The target was a YCII-related domain-containing protein from Actinomycetes.

Target sequence: MEYMLFICTDSTAPTTEPTVHTIEEWVAETTDGGTRRHGDRLRPANAATTVKLRGGCLSVTAGPFAETTEWIAGYDVIECGDLDEAIEIASRHPMAQLGQIEIRPMWPIE

Starting minibinder sequence: SLEEKEKMLRIYKIALPFLQMKLERIENGEYSFSFSPYMYGLIGEDNPERAERFKELANKEEPSKEDIEEFKKLLKEVIESFKKKIEEIKNQ

Predicted starting complex, target first:
């Protein structure tokens, strides 16, 4: 089953302790294990653009679709057996410590 | 080296809460017997036979009540082993 990992900021996260893995180590380990499909960093939320179409009216707004103090800084798509595995894999990502990670099961369009 | 010991300490300290969560979920009737390849490696570092037994249980399509109890027992053993490793590293 595929899971989306939203790699998010958390301004309340402590940053004083070393992480267990670097991002490069996590990426290498999960790639070598056949777990990681792909992923990348995203530019900050102030680089977002939101598009809506309502009654034939196009609206293009600078900024993310929802106002929040925390934002998505990156993503990874992983393949694993279940949510427990996804939690364990995410817990080793450095941003679990330095930020927060939202796990969402993928729902393929068939 | 000191850096290696500190990294191992952090590894076990991250793994331990995950294992405790997994035990709690199984005790509440929500069970999954699988681990990531990384976790099988960590579990089997000092006891390869236990890691193999976990894999055998995870391959069962319909685990019995006895299989669930064995999984819980093995999981408790790993939790205690990791707690001991944490204390050993701290006391070096």
């Amino acid at each position: 089953m595929e899971y989306m990992l939203f790699i998010c900021t958390d301004s309340t996260a402590p940053t004083t302790e070393p992480t267990v893995h670097t991002i490069e180590e996590w990426v290498a380990e999960t790639t070598d294990g056949g777990t990681r499909r792909h992923g990348d960093r995203l530019r900050p939320a102030n680089a977002a653009t939101t598009v809506k179409l309502r009654g034939g009216c196009l609206s293009v707004t600078a900024g993310p679709f929802a106002e929040t103090t925390e934002w998505i800084a990156g993503y990874d798509v992983i393949e694993c057996g279940d949510l427990d595995e996804a939690i364990e894999i995410a817990s080793r990502h450095p941003m679990a410590q330095l930020g927060q990670i939202e796990i969402r099961p993928m729902w393929p369009i068939e | 080296s000191l850096e290696e010991k500190e990294k191992m300490l952090r590894i076990y300290k991250i793994a331990l809460p995950f294992l405790q969560m997994k035990l709690e979920r199984i005790e509440n009737g929500e069970y999954s017997f699988s681990f990531s390849p990384y976790m099988y490696g960590l579990i089997g570092e000092d006891n390869p036979e236990r890691a193999e037994r976990f894999k055998e249980l995870a391959n069962k399509e319909e685990p019995s009540k006895e299989d669930i109890e064995e999984f819980k027992k093995l999981l408790k053993e790993v939790i205690e082993s990791f707690k001991k490793k944490i204390e050993e590293i701290k006391n070096q």

All structures and binding effects here were computed rather than measured, so they may be mistaken.

The first round made I14S/K22R in the binder's first helix, where Ile14 rested on target Val20 and Ser91, and Lys22 formed a salt bridge with target Asp84. Predicted binding was essentially unchanged, and the starting design remained the parent. The small serine only grazed Val20, but arginine kept the salt bridge, and new hydrogen bonds from binder Arg10 and Ser36 may have offset the lost packing.

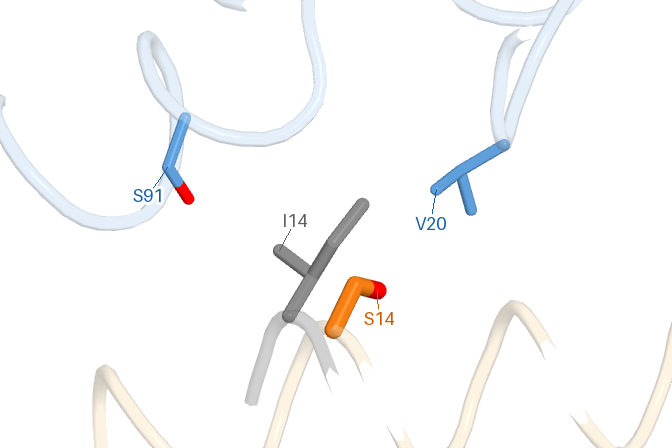
I14S is shown beside target Val20 and Ser91, with the old side chain gray, the new one orange and target residues blue. Here and below, any dashes link polar atoms that lie close in one sampled model; only those that persist from model to model count as bonds in the text.

Next came R10Y/I11M, replacing an arginine that lay against target Pro18 and an isoleucine that touched target Val20. This variant ranked worse and was set aside. It could not be placed reliably on the target, so there were no trustworthy contacts to show which mutation was responsible.

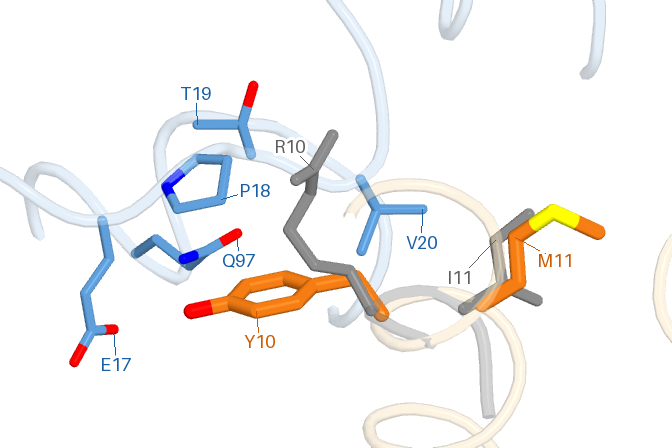
R10Y/I11M is shown near target Glu17, Pro18, Thr19, Val20 and Gln97.

Round three enlarged two hydrophobic side chains with F18W/M21F. Binder Phe18 had contacted target Asp84 and Glu88, and binder Met21 had touched target Ile87. The pair was predicted to be tolerated, with no gain to displace the parent. Tryptophan reached all three target residues and hydrogen-bonded to the Asp84 backbone, while phenylalanine stayed on Ile87. This patch apparently had room for larger rings without rewarding them.

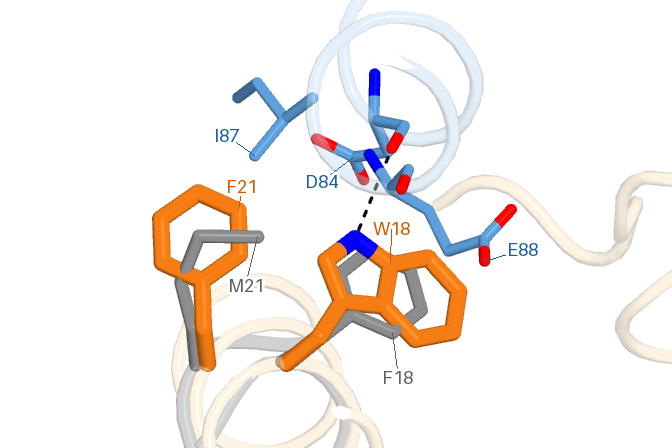
F18W/M21F is shown with target Asp84, Ile87 and Glu88.

In round four, I14N/K90E changed the isoleucine over target Val20 and Ser91, along with a fourth-helix lysine that had no lasting target contact. Predicted affinity rose, and this design became the parent. Asparagine still lay against Val20, and the glutamate stayed out of the interface. Binder Arg10 gained a hydrogen bond to the backbone of target Thr19, while binder Ile11 loosened its hold on Val20. A polar amide may have suited a site bordered by serine, although neither mutation was tested alone.

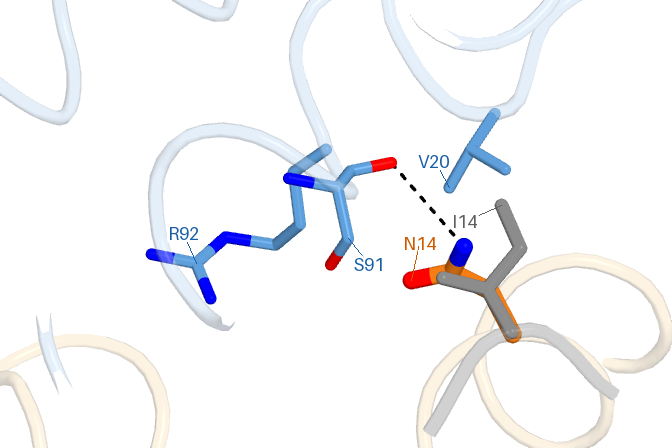
I14N is shown among target Val20, Ser91 and Arg92.

Round five combined R10Y/R25H/P37V. Binder Arg10 had engaged target Pro18 and Thr19, binder Arg25 had formed a salt bridge with target Asp84, and binder Pro37, in the second helix, had brushed target Gly33 and Thr35. The modelled interface deteriorated, so the parent was kept. Tyrosine settled on target Val20 without the backbone hydrogen bond, and valine made little contact. Histidine hydrogen-bonded to Asp84, but the salt bridges from binder positions 22 and 25 both disappeared. Losing polar anchors at two separate points along the helix was a plausible cause.

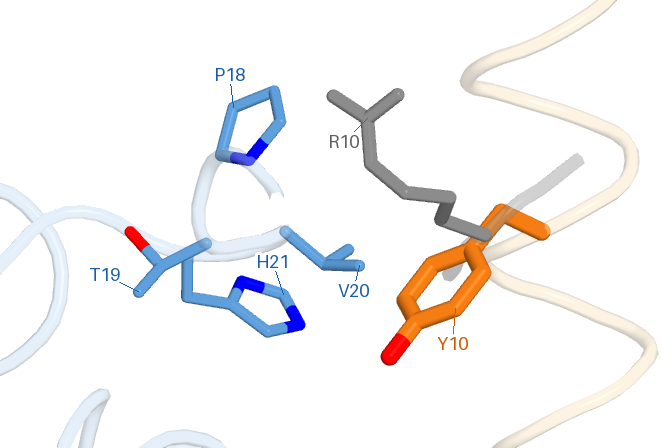
R10Y is shown alongside target Pro18, Thr19, Val20 and His21.

N14F/K22E, in round six, replaced the asparagine on target Val20 and the lysine paired with target Asp84. Predicted binding was sharply reduced, and the variant was dropped. No dependable bound arrangement emerged. Glutamate could have repelled Asp84, or the aromatic ring could have crowded its site, but neither explanation could be checked against contacts.

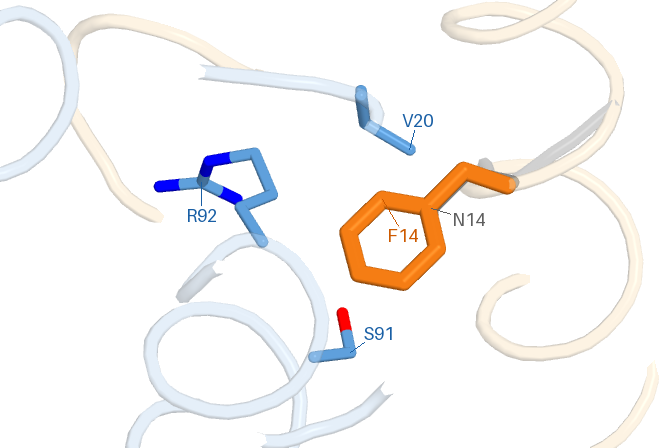
N14F is overlaid on the parent's pose, near target Val20, Ser91 and Arg92.

Round seven introduced P17A/S34R. Binder Pro17 sat within the first helix without a persistent target contact, while binder Ser34, in the following loop, hydrogen-bonded to target Glu85. The modelled interface improved, and both mutations were carried forward. Arginine formed a salt bridge with Glu85 and lay against it and target Gly81, a sensible match for an acidic surface. Alanine made no regular contact, but removing a proline may have steadied the helix, so either mutation could have contributed.

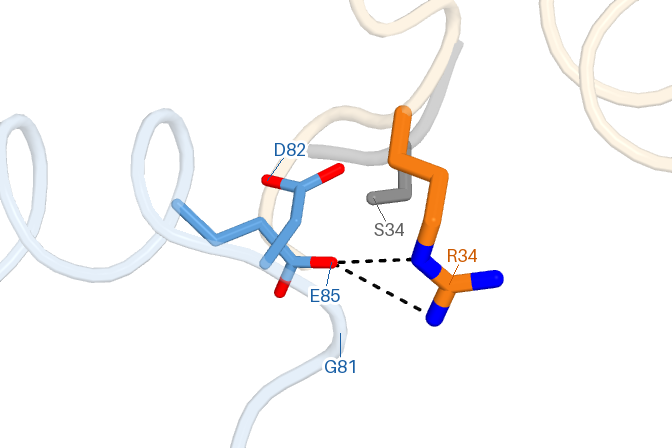
S34R is shown with target Gly81, Asp82 and Glu85.

The eighth round tried K7E/S36H/Y38W. In the parent, Lys7 paired with target Glu25, Ser36 hydrogen-bonded to target Glu88, and Tyr38 nestled against target His21, Glu29 and Arg92. The combination was predicted to be damaging and was not kept. Tryptophan retained the tyrosine's partners, and histidine contacted target Thr35, Glu85, Glu88 and Ile89. The new glutamate, however, put a negative charge beside Glu25, and that repulsion may have outweighed the added contacts.

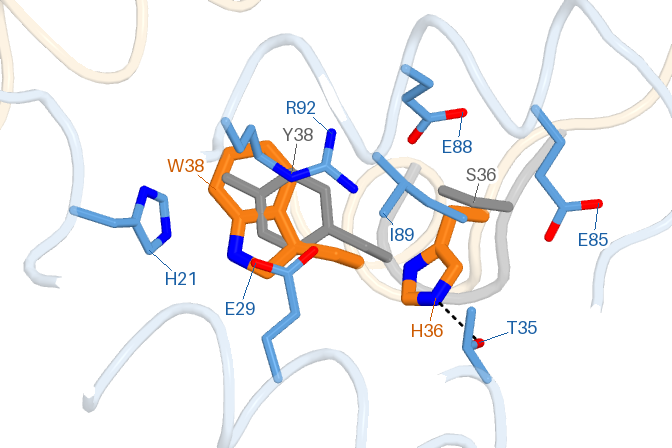
S36H/Y38W is shown amid target His21, Glu29, Thr35, Glu85, Glu88, Ile89 and Arg92.

Round nine brought I11E/F54M. Binder Ile11 by then only skimmed target Val20, and binder Phe54, in the third helix, lay outside the interface. Predicted affinity held about level, leaving the parent in place. Glutamate scarcely reached target Val20 and His21, and methionine found no partner. Binder Phe18 and Ser36 picked up contacts, but these apparently added little.

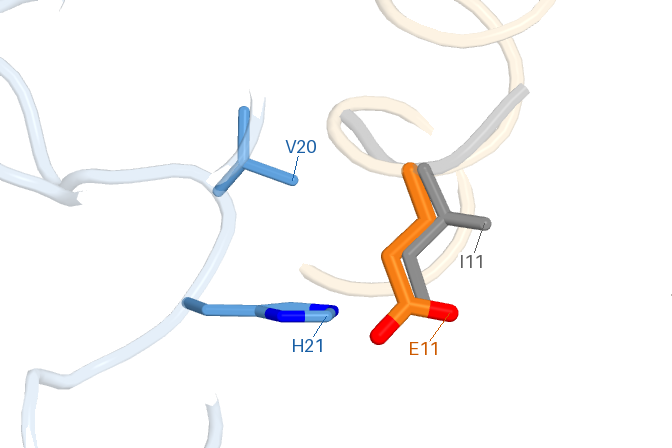
I11E is shown next to target Val20 and His21.

In round ten, N14H/K22H replaced an asparagine that touched target Val20 and now hydrogen-bonded to target Ser91, together with the lysine bridging to target Asp84. The design ranked far worse than the parent and was discarded. Binder His14 contacted target Val20, Ser91 and Arg92, with hydrogen bonds to the serine. Binder His22 hardly reached Asp84, however, and binder Phe18 and Arg25 also lost their packing there. Since histidine is shorter than lysine and mostly neutral, the missing salt bridge was a likely contributor, though bulk at position 14 could also have mattered.

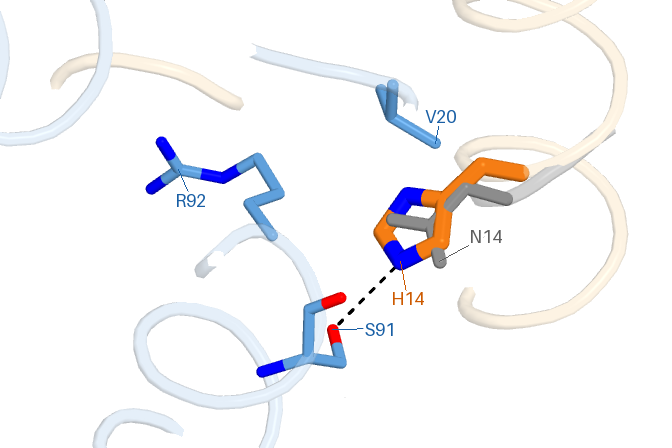
N14H is shown facing target Val20, Ser91 and Arg92.

R10L/F35R followed in round eleven. Binder Arg10 had rested on target Pro18 and bonded to the backbone of target Thr19, whereas Phe35, in the binder's loop, had only brushed target Glu85. Predicted affinity fell steeply, and the parent stayed. The complex was too uncertain to interpret. Leucine's side chain could not have supplied arginine's hydrogen bond, but losing the loop's aromatic ring might have been just as costly.

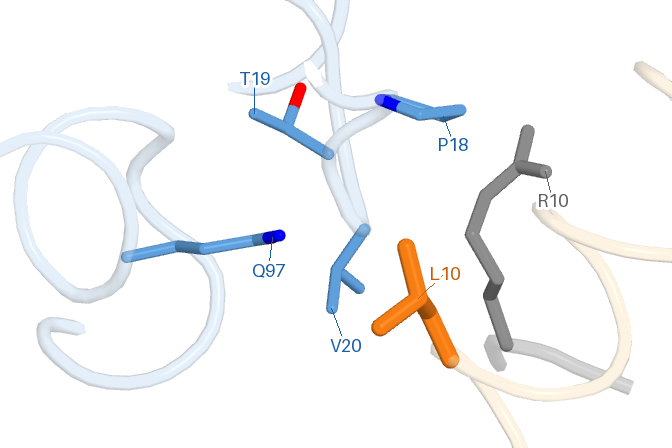
R10L is shown near target Pro18, Thr19, Val20 and Gln97.

Round twelve made L23A/E27D at two first-helix positions with no sustained target contact. There was no appreciable change in predicted binding, and neither mutation was retained. The shorter side chains also stayed clear of the target, which probably explained the indifference, although binder Phe18 gained contact with target Ile87.

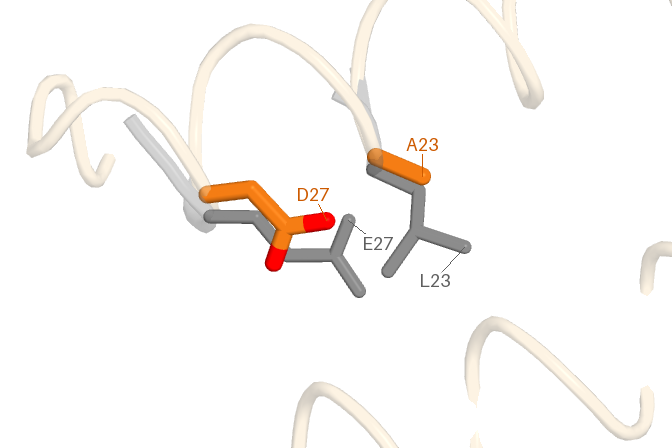
L23A/E27D is shown with no target residue close enough to draw.

Round thirteen tested I11E/I26F/F54M. Of the old binder residues, Ile11 lightly touched target Val20, while Ile26 and Phe54 had no regular target partner. Predicted binding was improved, making this the new parent. Glutamate now rested on target His21. Elsewhere, binder Phe18 reached target Ile87, binder Arg34 reached target Asp82, and binder Ser36 added a backbone hydrogen bond to target Glu88, while binder Arg25 packed less against target Asp84. Because I11E/F54M had been neutral on the same parent, I26F appeared to make the difference, alone or with them. It made no steady target contact itself, so it may have acted through the binder's own packing.

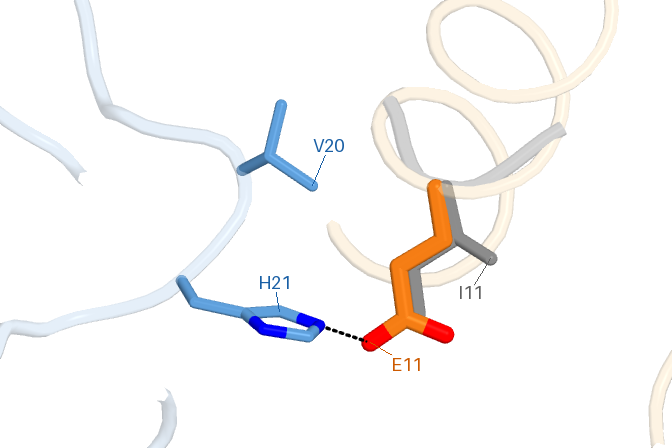
I11E is shown beside target Val20 and His21.

F18N/M21V, in round fourteen, shrank the phenylalanine spanning target Asp84, Ile87 and Glu88 and the methionine on Ile87. The variant ranked about level with the parent, which was retained. Valine lost touch with the target, but asparagine stayed on Glu88 and hydrogen-bonded to target Ser91. That bond, and binder Arg25 moving onto Ile87, may have compensated for the smaller hydrophobic surface.

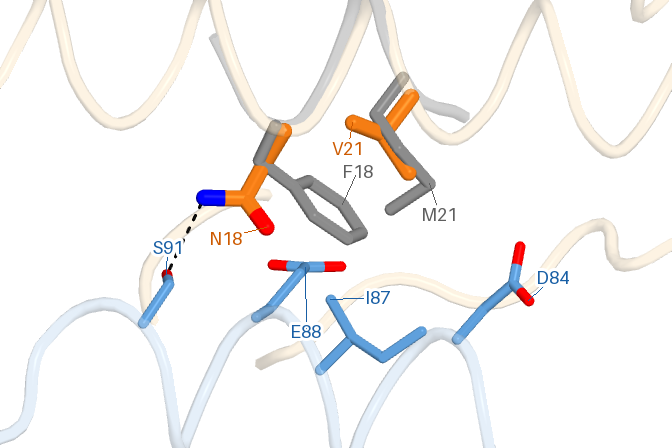
F18N/M21V is shown with target Asp84, Ile87, Glu88 and Ser91.

Round fifteen applied F18V/S32M/F35L. Besides the same phenylalanine at position 18, it changed binder Ser32, which hydrogen-bonded to target Asp82 and touched target Asp84, and binder Phe35, which grazed target Glu85 and Glu88. The modelled interface deteriorated badly, and the mutations were dropped. Valine reached only Glu88, methionine lay on both aspartates without the hydrogen bond, and leucine remained peripheral. As a smaller residue at position 18 had just been tolerated, suspicion fell on the loop mutations, although valine also lacked asparagine's ability to hydrogen-bond.

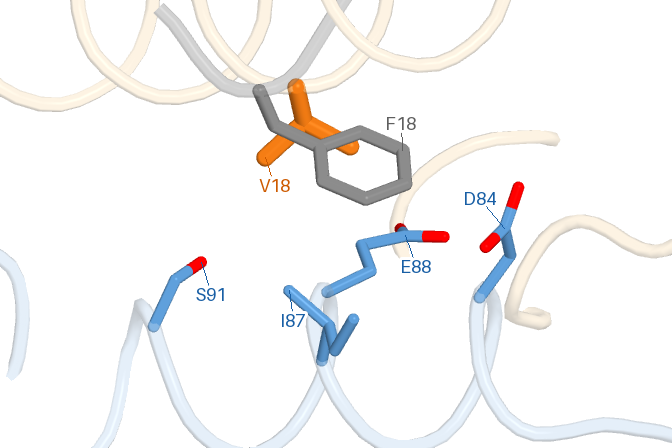
F18V is shown opposite target Asp84, Ile87, Glu88 and Ser91.

In round sixteen, E11R/F35S exchanged the glutamate on target His21 and the phenylalanine skirting target Glu85 and Glu88. The pair was predicted to be severely damaging, so the parent stood. Arginine kept His21 and gained a salt bridge to target Glu25, while serine made only glancing contact. Yet binder Lys7 and Asn14 lost their hydrogen bonds, and binder Arg34 left target Asp82. Arginine may have disturbed its neighbours, or Phe35 may have been supporting the loop's shape, which would fit the large setback in every round that replaced it.

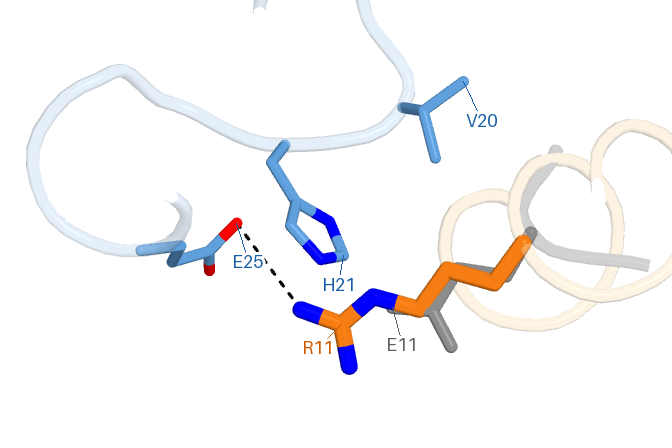
E11R is shown by target Val20, His21 and Glu25.

The best design overall came from round thirteen and carried I11E/I14N/P17A/I26F/S34R/F54M/K90E. It ranked far better than the start, and its interface was predicted with confidence.

Final sequence: SLEEKEKMLREYKNALAFLQMKLERFENGEYSFRFSPYMYGLIGEDNPERAERMKELANKEEPSKEDIEEFKKLLKEVIESFKKKIEEIENQ

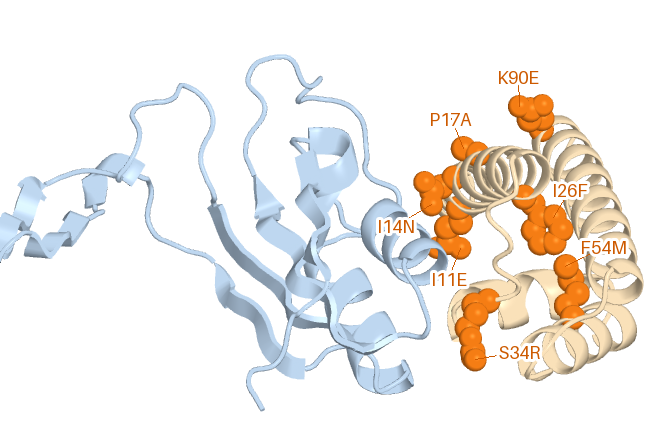
The whole final complex is shown with the target pale blue, the binder pale orange and side chains that differ from the start as orange spheres.

Taken together, the predictions favored a binder that met this acidic target with positive charges and hydrogen-bond donors. Along the binder's first helix, Lys7 paired with target Glu25, Lys22 and Arg25 paired with target Asp84, and Arg10 held target Pro18 and the Thr19 backbone. Arginine also served at position 22. A compact polar residue suited binder position 14, beside target Val20 and Ser91, whereas positions 18 and 21, near target Ile87, accepted both larger and smaller side chains.

In the binder's loop, the favored design used serines at 32 and 36 to hydrogen-bond with target Asp82, Glu88 and Arg92. Its Arg34 lay on target Gly81 and Asp82, no longer bridging to target Glu85. From the second helix, binder Tyr38 set an aromatic ring against target His21, Glu29 and Arg92, and binder Met39 covered target Glu88. Away from direct contact, the predictions favored phenylalanine at binder position 26, at least alongside Glu11 and Met54.

The changes to avoid, with the caution that each was tested alongside others, were placing acidic residues opposite target Glu25 or Asp84, giving up the salt bridges to Asp84, putting a ring at binder position 14, and replacing binder Arg10, Ser32 or Phe35, even though that phenylalanine hardly met the target.